Two-helix binders for the EthD domain-containing protein, one mutant at a time

The target is the EthD domain-containing protein from Mycobacterium, in sequence: MPHAIMLAFTQPTSPESEEAFNDWYSNKHIRDLVTIPGVIAATRYEIAHDVETLPGVGGPEQKYLAIYEIEGETDADLESFAETLRNALTDGTADISVHLDMTRLGASLCLPLTERLERAATTETSPA
The starting design, a small binder, reads: GSSSGGVLTPEEYDEVMDLFEFAKRKMAEYAEKIRELKASPDYDEDEYRNLVAEKKYYVDIAFDMLRRLQRQ

In silico complex, binder last:
């Protein structure tokens, strides 16, 4: 089974704070969060709002997404992780920048429902 | 007060917003102080615990105020 994940949808407080926000998040925050017990890996993304995925289908409003792979198999494990995260935000492990727009912050914990499904690599083609 | 269902008056909203922004600045200040303290090879554990408690106080305020703002 794949790992559980935490999704963090974020954006800066303003266009003027965006450079500082990205510097803090990419170079400090995500590295701090990876040290939290239960965090396995993390990757940060810019949401491609200029690309329409499907006609008329909207997405999140935030500009950025961080995906954290975390340990956990049950809702109780996720609740325990959430407590650990809250403690890390208070005890000096991790910080929230003044440049983060907390009013537009989205955060979710998710359990896997399937195995990791990969496209089959066994299609035989003649070498060119 | 006299608010019904958590609705804030304009004056209350401004006060909540001000406290939220103040708490955000204070939690960042204490986060920096904690980082500076822990850079010392022999930091004072009691001072560390005091700074963590101060940071927690403002983190809790920031999220409490955020919850009130988002109920509008």
């Amino acid at each position: 089974m794949p790992h559980a994940i935490m999704l963090a949808f974020t954006q800066p407080t303003s266009p003027e704070s965006e450079e500082a926000f990205n510097d803090w998040y990419s170079n400090k925050h995500i590295r701090d969060l990876v040290t939290i017990p239960g965090v396995i890996a993390a990757t940060r993304y810019e949401i491609a709002h200029d690309v329409e995925t499907l006609p008329g289908v909207g997405g999140p409003e935030q500009k950025y997404l961080a995906i954290y792979e975390i340990e956990g198999e049950t809702d109780a494990d996720l609740e325990s992780f959430a407590e650990t995260l809250r403690n890390a935000l208070t005890d000096g492990t991790a910080d929230i920048s003044v440049h983060l727009d907390m009013t537009r912050l989205g955060a979710s914990l998710c359990l896997p429902l399937t195995e990791r499904l990969e496209r089959a690599a066994t299609t035989e083609t003649s070498p060119a | 007060g006299s608010s019904s269902g958590g609705v804030l008056t304009p004056e209350e909203y401004d006060e909540v917003m001000d406290l939220f922004e103040f708490a955000k600045r204070k939690m960042a200040e204490y986060a920096e102080k904690i980082r500076e303290l822990k850079a010392s090879p022999d930091y004072d554990e009691d001072e560390y615990r005091n700074l963590v408690a101060e940071k927690k106080y403002y983190v809790d305020i920031a999220f409490d105020m955020l919850r009130r703002l988002q109920r509008q």
Every structure and every binding effect described here is computed; nothing has been measured.

The reference is always the best design so far, at first the starting design. When p.Lys55Leu and p.Phe63Tyr, both on the binder's second helix, are introduced, the complex with the target is predicted to be far weaker. In the reference, Lys55 hydrogen-bonds to the backbone of the target's Leu89 and Ala94, rests on Thr90 and forms a salt bridge with Asp95, while Phe63 sits against Ile96 and Met102. The mutant has no reliable modelled pose, so its new contacts are unknown. One possible reason is that tyrosine brings a polar hydroxyl to a nonpolar spot. The reference stays unchanged.

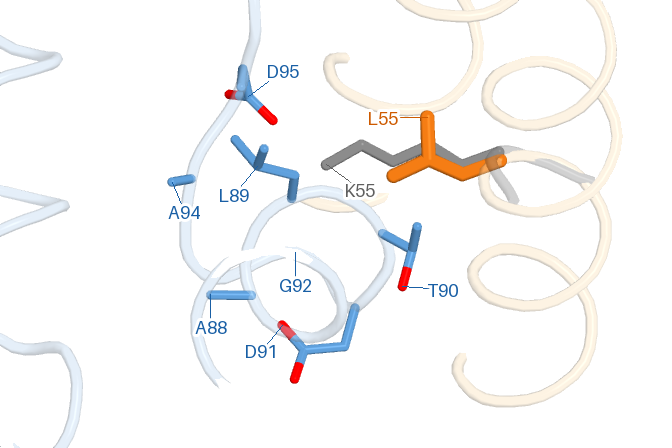
p.Lys55Leu laid onto the earlier pose, with the old side chain in gray, the new one in orange and target residues, including Leu89, Thr90 and Asp95, in blue. Only one of the repeated predictions is pictured each time, with dashes for its possible hydrogen bonds; some don't hold up in repeat predictions, and the text doesn't count them.

It is p.Arg35His, on helix 1, and p.Ala62Tyr, on helix 2, that are being evaluated, and the resulting mutant is predicted to be a looser binder of the target than the reference. Arg35 forms a salt bridge with the target's Asp95, though it also lies near the like-charged Lys28; Ala62 only grazes Met102. The prediction does not settle on a placement for either new side chain. Histidine is mostly uncharged at neutral pH, so a weakened pairing with Asp95 may contribute. Neither substitution is kept.

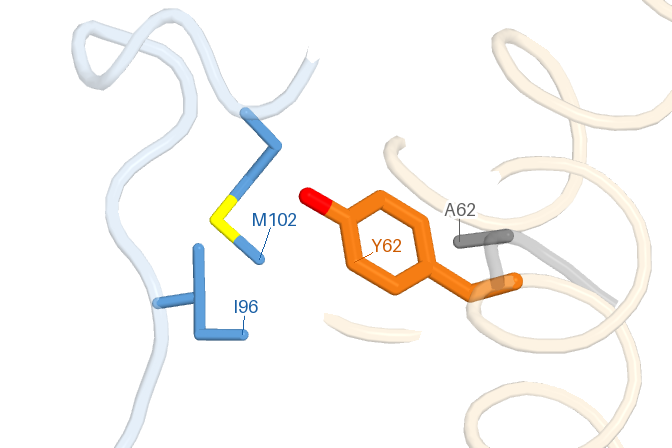
p.Ala62Tyr beside the target's Ile96 and Met102.

For the binder in complex with the target, the combination of p.Glu11Ala and p.Phe20Met on helix 1 with p.Ala62Leu on helix 2 is predicted to be an affinity-reducing change. Glu11 has no steady contact with the target to lose. Phe20 lies against Met102 and Thr103, and Ala62 makes only slight contact with Met102. With no dependable pose for the mutant, the contacts do not explain the result, nor show which substitution matters. The reference is still the starting design.

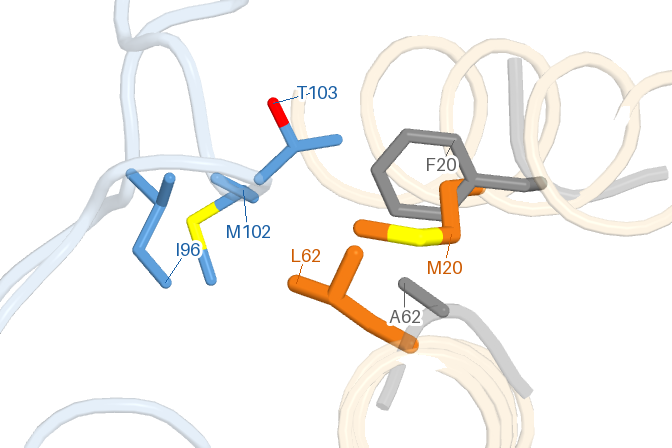
p.Phe20Met and p.Ala62Leu near the target's Ile96, Met102 and Thr103.

When p.Phe20Met, on helix 1, and p.Val59Phe, on helix 2, are introduced, the complex with the target is predicted to be far tighter. Met20 keeps the contact with Met102 but gives up Thr103. Phe59 reaches Leu89 and Ile96 as well as Thr90, the only residue Val59 touched. Elsewhere, Met17 now meets Thr103, Tyr48 meets Asp91 and Ala62 settles on Met102, while Gln70 loses its hydrogen bond to the backbone of Thr103. The larger, nonpolar phenylalanine probably covers more of the target's surface, but the two substitutions are not tested apart. Both are carried forward in the new reference.

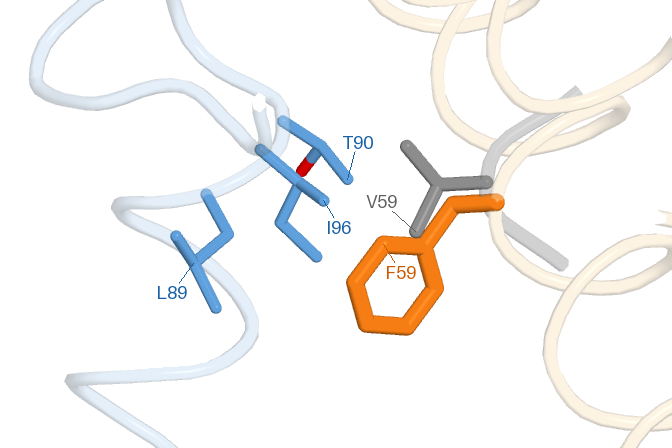
p.Val59Phe with the target's Leu89, Thr90 and Ile96.

It is p.Ile34Lys, on helix 1, with p.Phe59Trp and p.Leu69Phe, on helix 2, that are being evaluated, and the resulting mutant is predicted to be a far looser binder of the target than the reference. Ile34 lightly touches Thr90, Asp91 and Gly92, Phe59 covers Leu89, Thr90 and Ile96, and Leu69 brushes Thr103. The model finds no trustworthy position for the replacements. Tryptophan may simply be too large for the space that phenylalanine fills. All three are dropped.

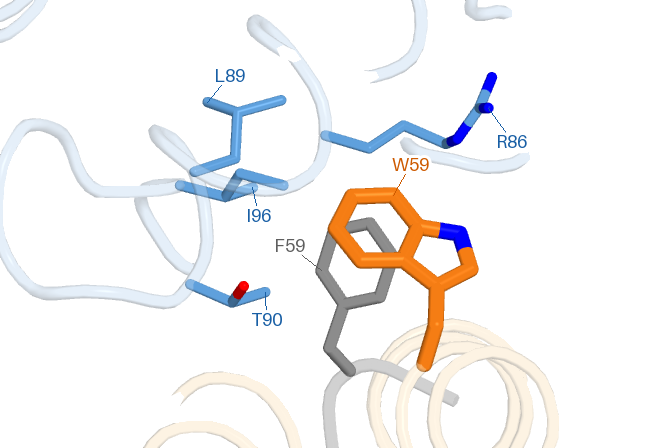
p.Phe59Trp near the target's Arg86, Leu89, Thr90 and Ile96.

For the binder in complex with the target, the pair p.Phe63His and p.Leu66Ile, both on helix 2, is predicted to be a strongly affinity-reducing change. His63 still meets Met102 but loses Ile96; Ile66 also keeps Met102 but loses Thr103. Met20 shifts its contact from Met102 to Thr103. Histidine is more polar than phenylalanine, which probably suits this nonpolar patch poorly, though the effect of p.Leu66Ile cannot be separated. The reference does not change.

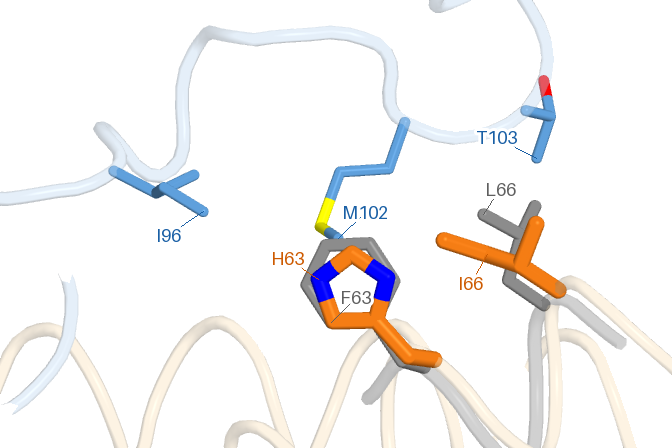
p.Phe63His and p.Leu66Ile facing the target's Ile96, Met102 and Thr103.

When p.Met20Phe and p.Lys24Phe, on helix 1, and p.Ile61Leu, on helix 2, are introduced, the complex with the target is predicted to be far weaker. Phe20 still meets Met102. Lys24 hydrogen-bonds to the backbone of Val98 and Leu100; Phe24 cannot, although it stays on Val98 and Met102 and adds Ile96. Position 61 has no steady target contact before or after. Tyr48 also loses Asp91, Phe59 loses Ile96, and Arg35 is no longer near Lys28. The lost hydrogen bonds of Lys24 are a likely part of the cost. The reference keeps Met20, Lys24 and Ile61.

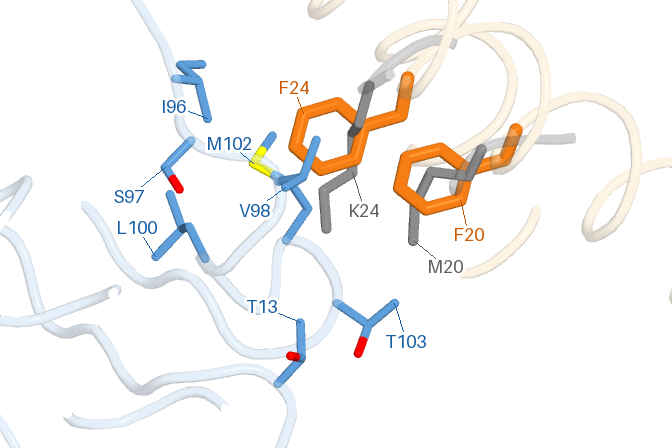
p.Met20Phe and p.Lys24Phe near the target's Val98, Leu100 and Met102.

It is p.Tyr48Phe, p.Ala62Ile and p.Leu66Thr, all on helix 2, that are being evaluated, and the resulting mutant is predicted to be a looser binder of the target than the reference. Tyr48 rests on Asp91 and hydrogen-bonds to its backbone; Phe48 scarcely meets it. Ile62 keeps Met102, as does Thr66, which gives up Thr103. Leu69 and Gln70 now cover Thr103, and Gln70 gains a hydrogen bond to the backbone of Met102. Phenylalanine lacks tyrosine's hydroxyl, so the missing hydrogen bond may outweigh these gains. None of the three is retained.

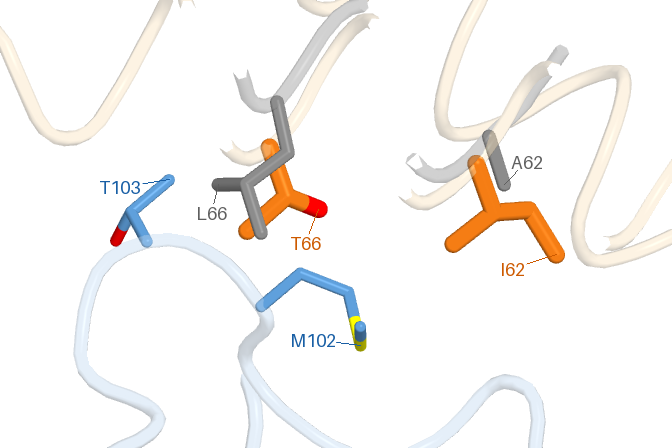
p.Ala62Ile and p.Leu66Thr beside the target's Met102 and Thr103.

For the binder in complex with the target, p.Ala31His, on helix 1, combined with p.Lys55Ile and p.Phe63Tyr, on helix 2, is predicted to be an affinity-reducing change. His31 gains contact with Gly92 and firmer contact with Asp95, which Ala31 only skims. Ile55 stays on Thr90 but loses Lys55's hydrogen bonds to the backbone of Leu89 and Ala94 and its salt bridge with Asp95. Tyr63 keeps no steady contact, whereas Phe63 meets Ile96 and Met102. Met27 also leaves Ile96, and Leu66 leaves Thr103. The polar hydroxyl at position 63 is a plausible culprit, but the substitutions are not separated. The reference stands.

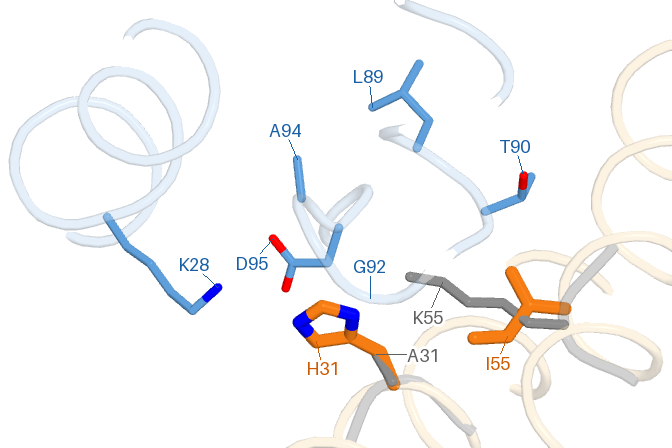
p.Ala31His and p.Lys55Ile near the target's Thr90, Gly92 and Asp95.

When p.Lys24Phe, on helix 1, and p.Phe63Trp, on helix 2, are introduced, the complex with the target is predicted to be far weaker. Lys24 holds the backbone of Val98 and Leu100 and lies along Val98 and Met102; Phe63 fills in against Ile96 and Met102. No clear pose emerges for the mutant. Phenylalanine's side chain cannot form the hydrogen bonds that lysine makes, which may explain part of the loss. Both positions stay as they were.

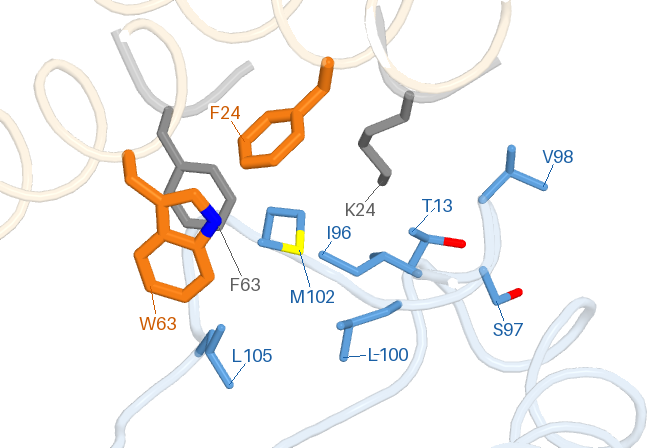
p.Lys24Phe and p.Phe63Trp with the target's Ile96, Val98, Leu100 and Met102.

It is p.Lys55Arg and p.Ala62Thr, both on helix 2, that are being evaluated, and the resulting mutant is predicted to be a far looser binder of the target than the reference. Lys55 has its backbone hydrogen bonds to Leu89 and Ala94, its contact with Thr90 and its salt bridge with Asp95; Ala62 rests on Met102. Arginine keeps the positive charge, so loss of charge cannot be the reason. The modelled pose is too uncertain to offer another, and the reference is unchanged.

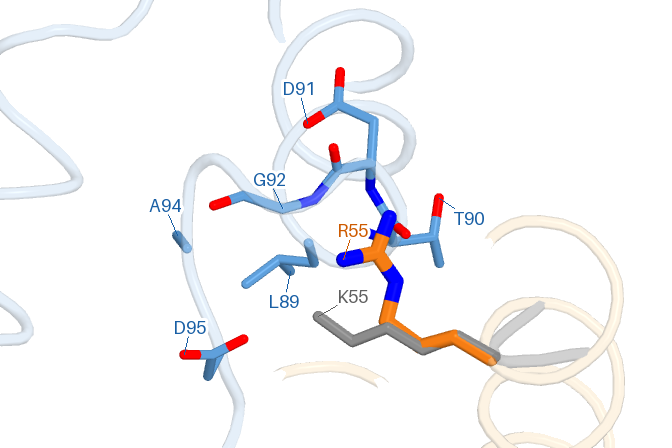
p.Lys55Arg laid onto the earlier pose, near the target's Leu89, Thr90 and Asp95.

For the binder in complex with the target, p.Phe22Lys, on helix 1, together with p.Lys55His, on helix 2, is predicted to be a strongly affinity-reducing change. Position 22 has no steady target contact in either design. Lys55 gives up its contacts with Leu89, Thr90, Ala94 and Asp95, and His55 instead hydrogen-bonds to Arg86 and Asn87 and lies on Arg86. The binder as a whole sits differently on the target, so these local changes do not isolate a cause. Neither substitution is kept.

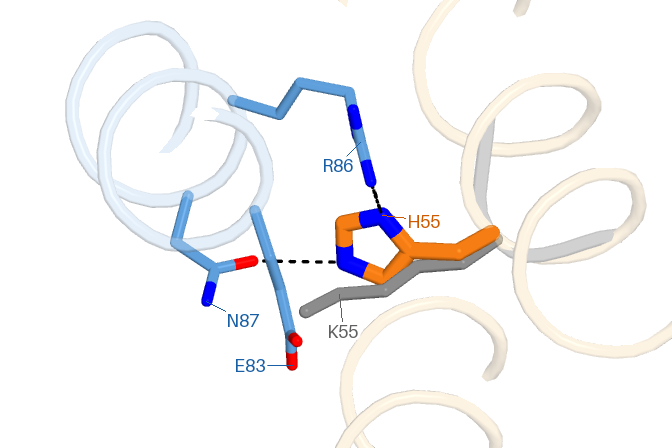
p.Lys55His near the target's Glu83, Arg86 and Asn87, with the old binder laid onto the new pose.

When p.Glu36Lys, on helix 1, and p.Lys55Val and p.Arg68Ile, on helix 2, are introduced, the complex with the target is predicted to be tighter. Positions 36 and 68 have no steady target contact before or after. Val55 keeps Thr90 while losing the hydrogen bonds to the backbone of Leu89 and Ala94 and the salt bridge with Asp95. Met20 gains Thr103 and Ile34 gains Gly92; Leu66 loses Thr103, and Arg35 no longer sits near Lys28. Perhaps a small nonpolar side chain rests on Thr90 without the cost of partly burying a charge. The other two substitutions could also contribute, and all three enter the new reference.

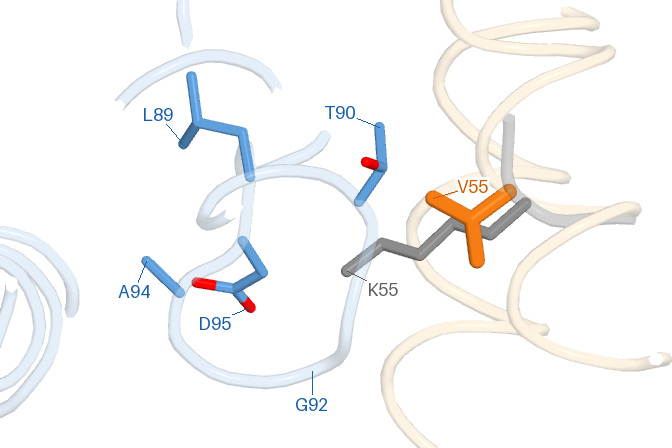
p.Lys55Val beside the target's Leu89, Thr90, Gly92, Ala94 and Asp95.

It is p.Ile34His, on helix 1, with p.Val52His and p.Ala62Pro, on helix 2, that are being evaluated, and the resulting mutant is predicted to be a far looser binder of the target than the reference. Ile34 covers Asp91 and Gly92, Val52 covers Asp91, and Ala62 meets Met102. What replaces those contacts is unclear, because the pose is not reliable. Proline tends to disrupt a helix, so it may disturb helix 2 itself. The reference remains in place.

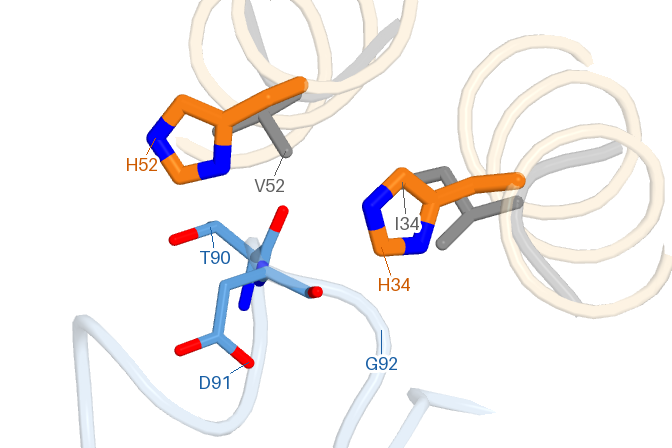
p.Ile34His and p.Val52His laid onto the earlier pose, near the target's Thr90, Asp91 and Gly92.

For the binder in complex with the target, p.Met27Phe, on helix 1, with p.Val55Asp, on helix 2, is predicted to be an affinity-reducing change. Phe27 still meets Ile96 and Asp55 still meets Thr90, but Phe59 loses Ile96. Aspartate places a negative charge in the region where Lys55 once paired with the target's Asp95, so repulsion is a reasonable inference. The contribution of p.Met27Phe is not isolated. Met27 and Val55 stay.

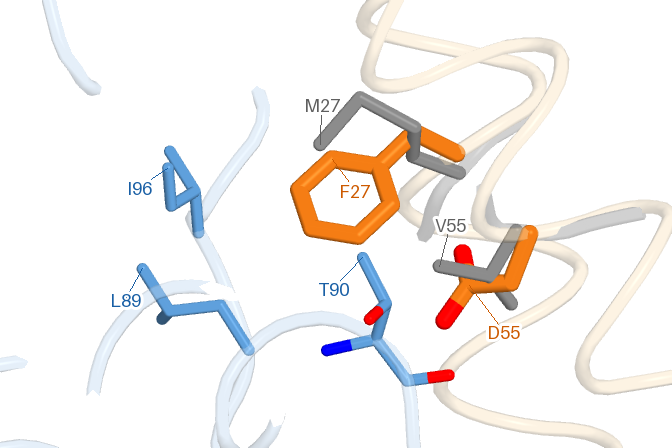
p.Met27Phe and p.Val55Asp near the target's Leu89, Thr90 and Ile96.

When p.Ala62Met and p.Leu66Thr, both on helix 2, are introduced, the complex with the target is predicted to be tighter. Both new side chains keep contact with Met102. Leu69 and Gln70 gain Thr103, and Gln70 hydrogen-bonds to the backbone of Met102. In exchange, Met20 loses Thr103, Ile34 loses Gly92 and Phe59 loses Ile96. Methionine is longer than alanine and nonpolar, so it may cover Met102 better, but the pair is not tested apart. Both substitutions join the reference.

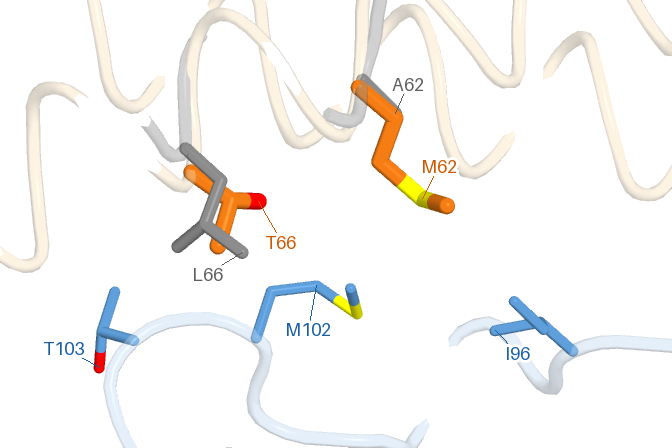
p.Ala62Met and p.Leu66Thr facing the target's Ile96, Met102 and Thr103.

It is p.Met17Phe, on helix 1, with p.Val52Asp and p.Leu69Tyr, on helix 2, that are being evaluated, and the resulting mutant is predicted to be a far looser binder of the target than the reference. Met17 and Leu69 both rest on Thr103, and Val52 on Asp91. The mutant's own contacts cannot be read with confidence. Aspartate at position 52 would put a negative charge beside the target's Asp91, a likely source of repulsion. None of the substitutions is carried on.

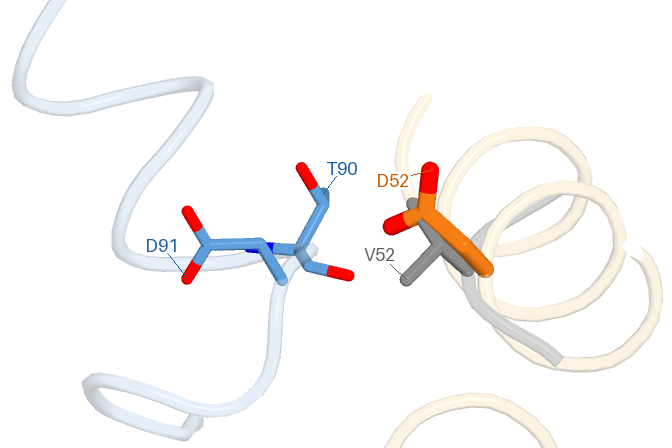
p.Val52Asp laid onto the earlier pose, near the target's Thr90 and Asp91.

For the binder in complex with the target, p.Glu21Leu and p.Lys38Gly, on helix 1, with p.Tyr48Asp, on helix 2, are predicted to be a strongly affinity-reducing change. Glu21 lightly meets Thr13 and Val98, and Lys38 lightly meets Asp91. Tyr48 does more, resting on Asp91 and hydrogen-bonding to its backbone. The new arrangement is not confidently modelled, but an aspartate here would bring like charge towards Asp91. The reference is kept.

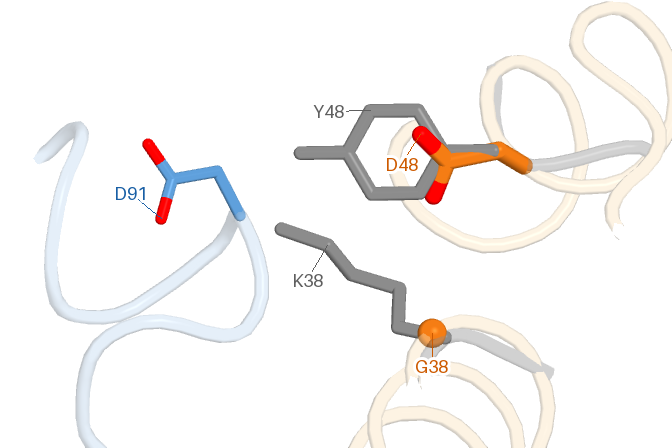
p.Lys38Gly and p.Tyr48Asp laid onto the earlier pose, near the target's Asp91.

When p.Val16Ile, on helix 1, and p.Lys56Arg, on helix 2, are introduced, the complex with the target is predicted to be about as tight as before. Position 16 has no steady target contact in either design. Arg56 stays on Thr90 and gains hydrogen bonds to Asn87 and Thr90, yet it remains close to the like-charged Arg86. That unfavorable proximity may offset the gain. The reference keeps Val16 and Lys56.

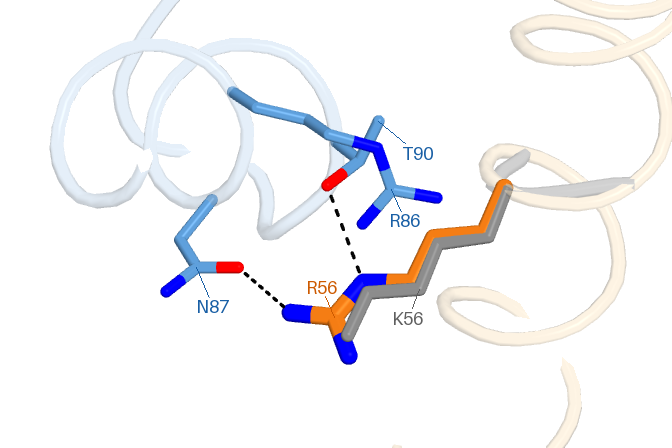
p.Lys56Arg with the target's Arg86, Asn87 and Thr90.

The best design overall is therefore the reference carrying p.Phe20Met, p.Glu36Lys, p.Lys55Val, p.Val59Phe, p.Ala62Met, p.Leu66Thr and p.Arg68Ile, and it is predicted to bind far more tightly than the start: GSSSGGVLTPEEYDEVMDLMEFAKRKMAEYAEKIRKLKASPDYDEDEYRNLVAEVKYYFDIMFDMTRILQRQ

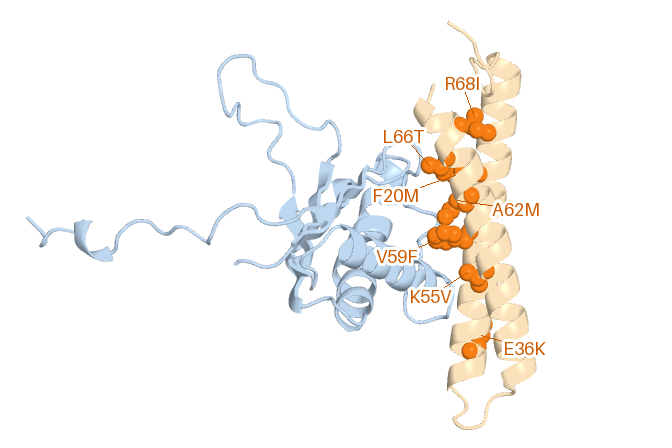
The whole final complex, with the target in pale blue, the binder in pale orange and the side chains that differ from the start as orange spheres.

The predictions favor a binder that lays two helices over the target's stretch from Arg86 to Leu105. At its center, around Ile96 and Met102, they favor nonpolar side chains: phenylalanine at 63, where every mutant with tyrosine, histidine or tryptophan is predicted to be weaker, and methionine at 27. Methionine at 62 belongs to a favorable pair, while tyrosine, leucine, isoleucine, threonine and proline there all appear in weaker mutants. Phenylalanine at 59 suits the neighboring surface around Leu89 and Thr90, and valine at 55 appears to suit Thr90.

Polar groups matter where they meet the target's backbone. Lys24 reaches Val98 and Leu100, Tyr48 reaches Asp91, and Gln70 reaches Met102 and Leu105; both mutants that replace Lys24 and both that replace Tyr48 are predicted to be weaker. Near Asp91, valine at 52 and isoleucine at 34 look worth keeping, and a negative charge on the binder near Asp91 or Asp95 is best avoided. Asp60 is different, since it forms a salt bridge with the target's Arg86. Most substitutions are tested in company, so these are preferences for whole combinations more surely than verdicts on single residues.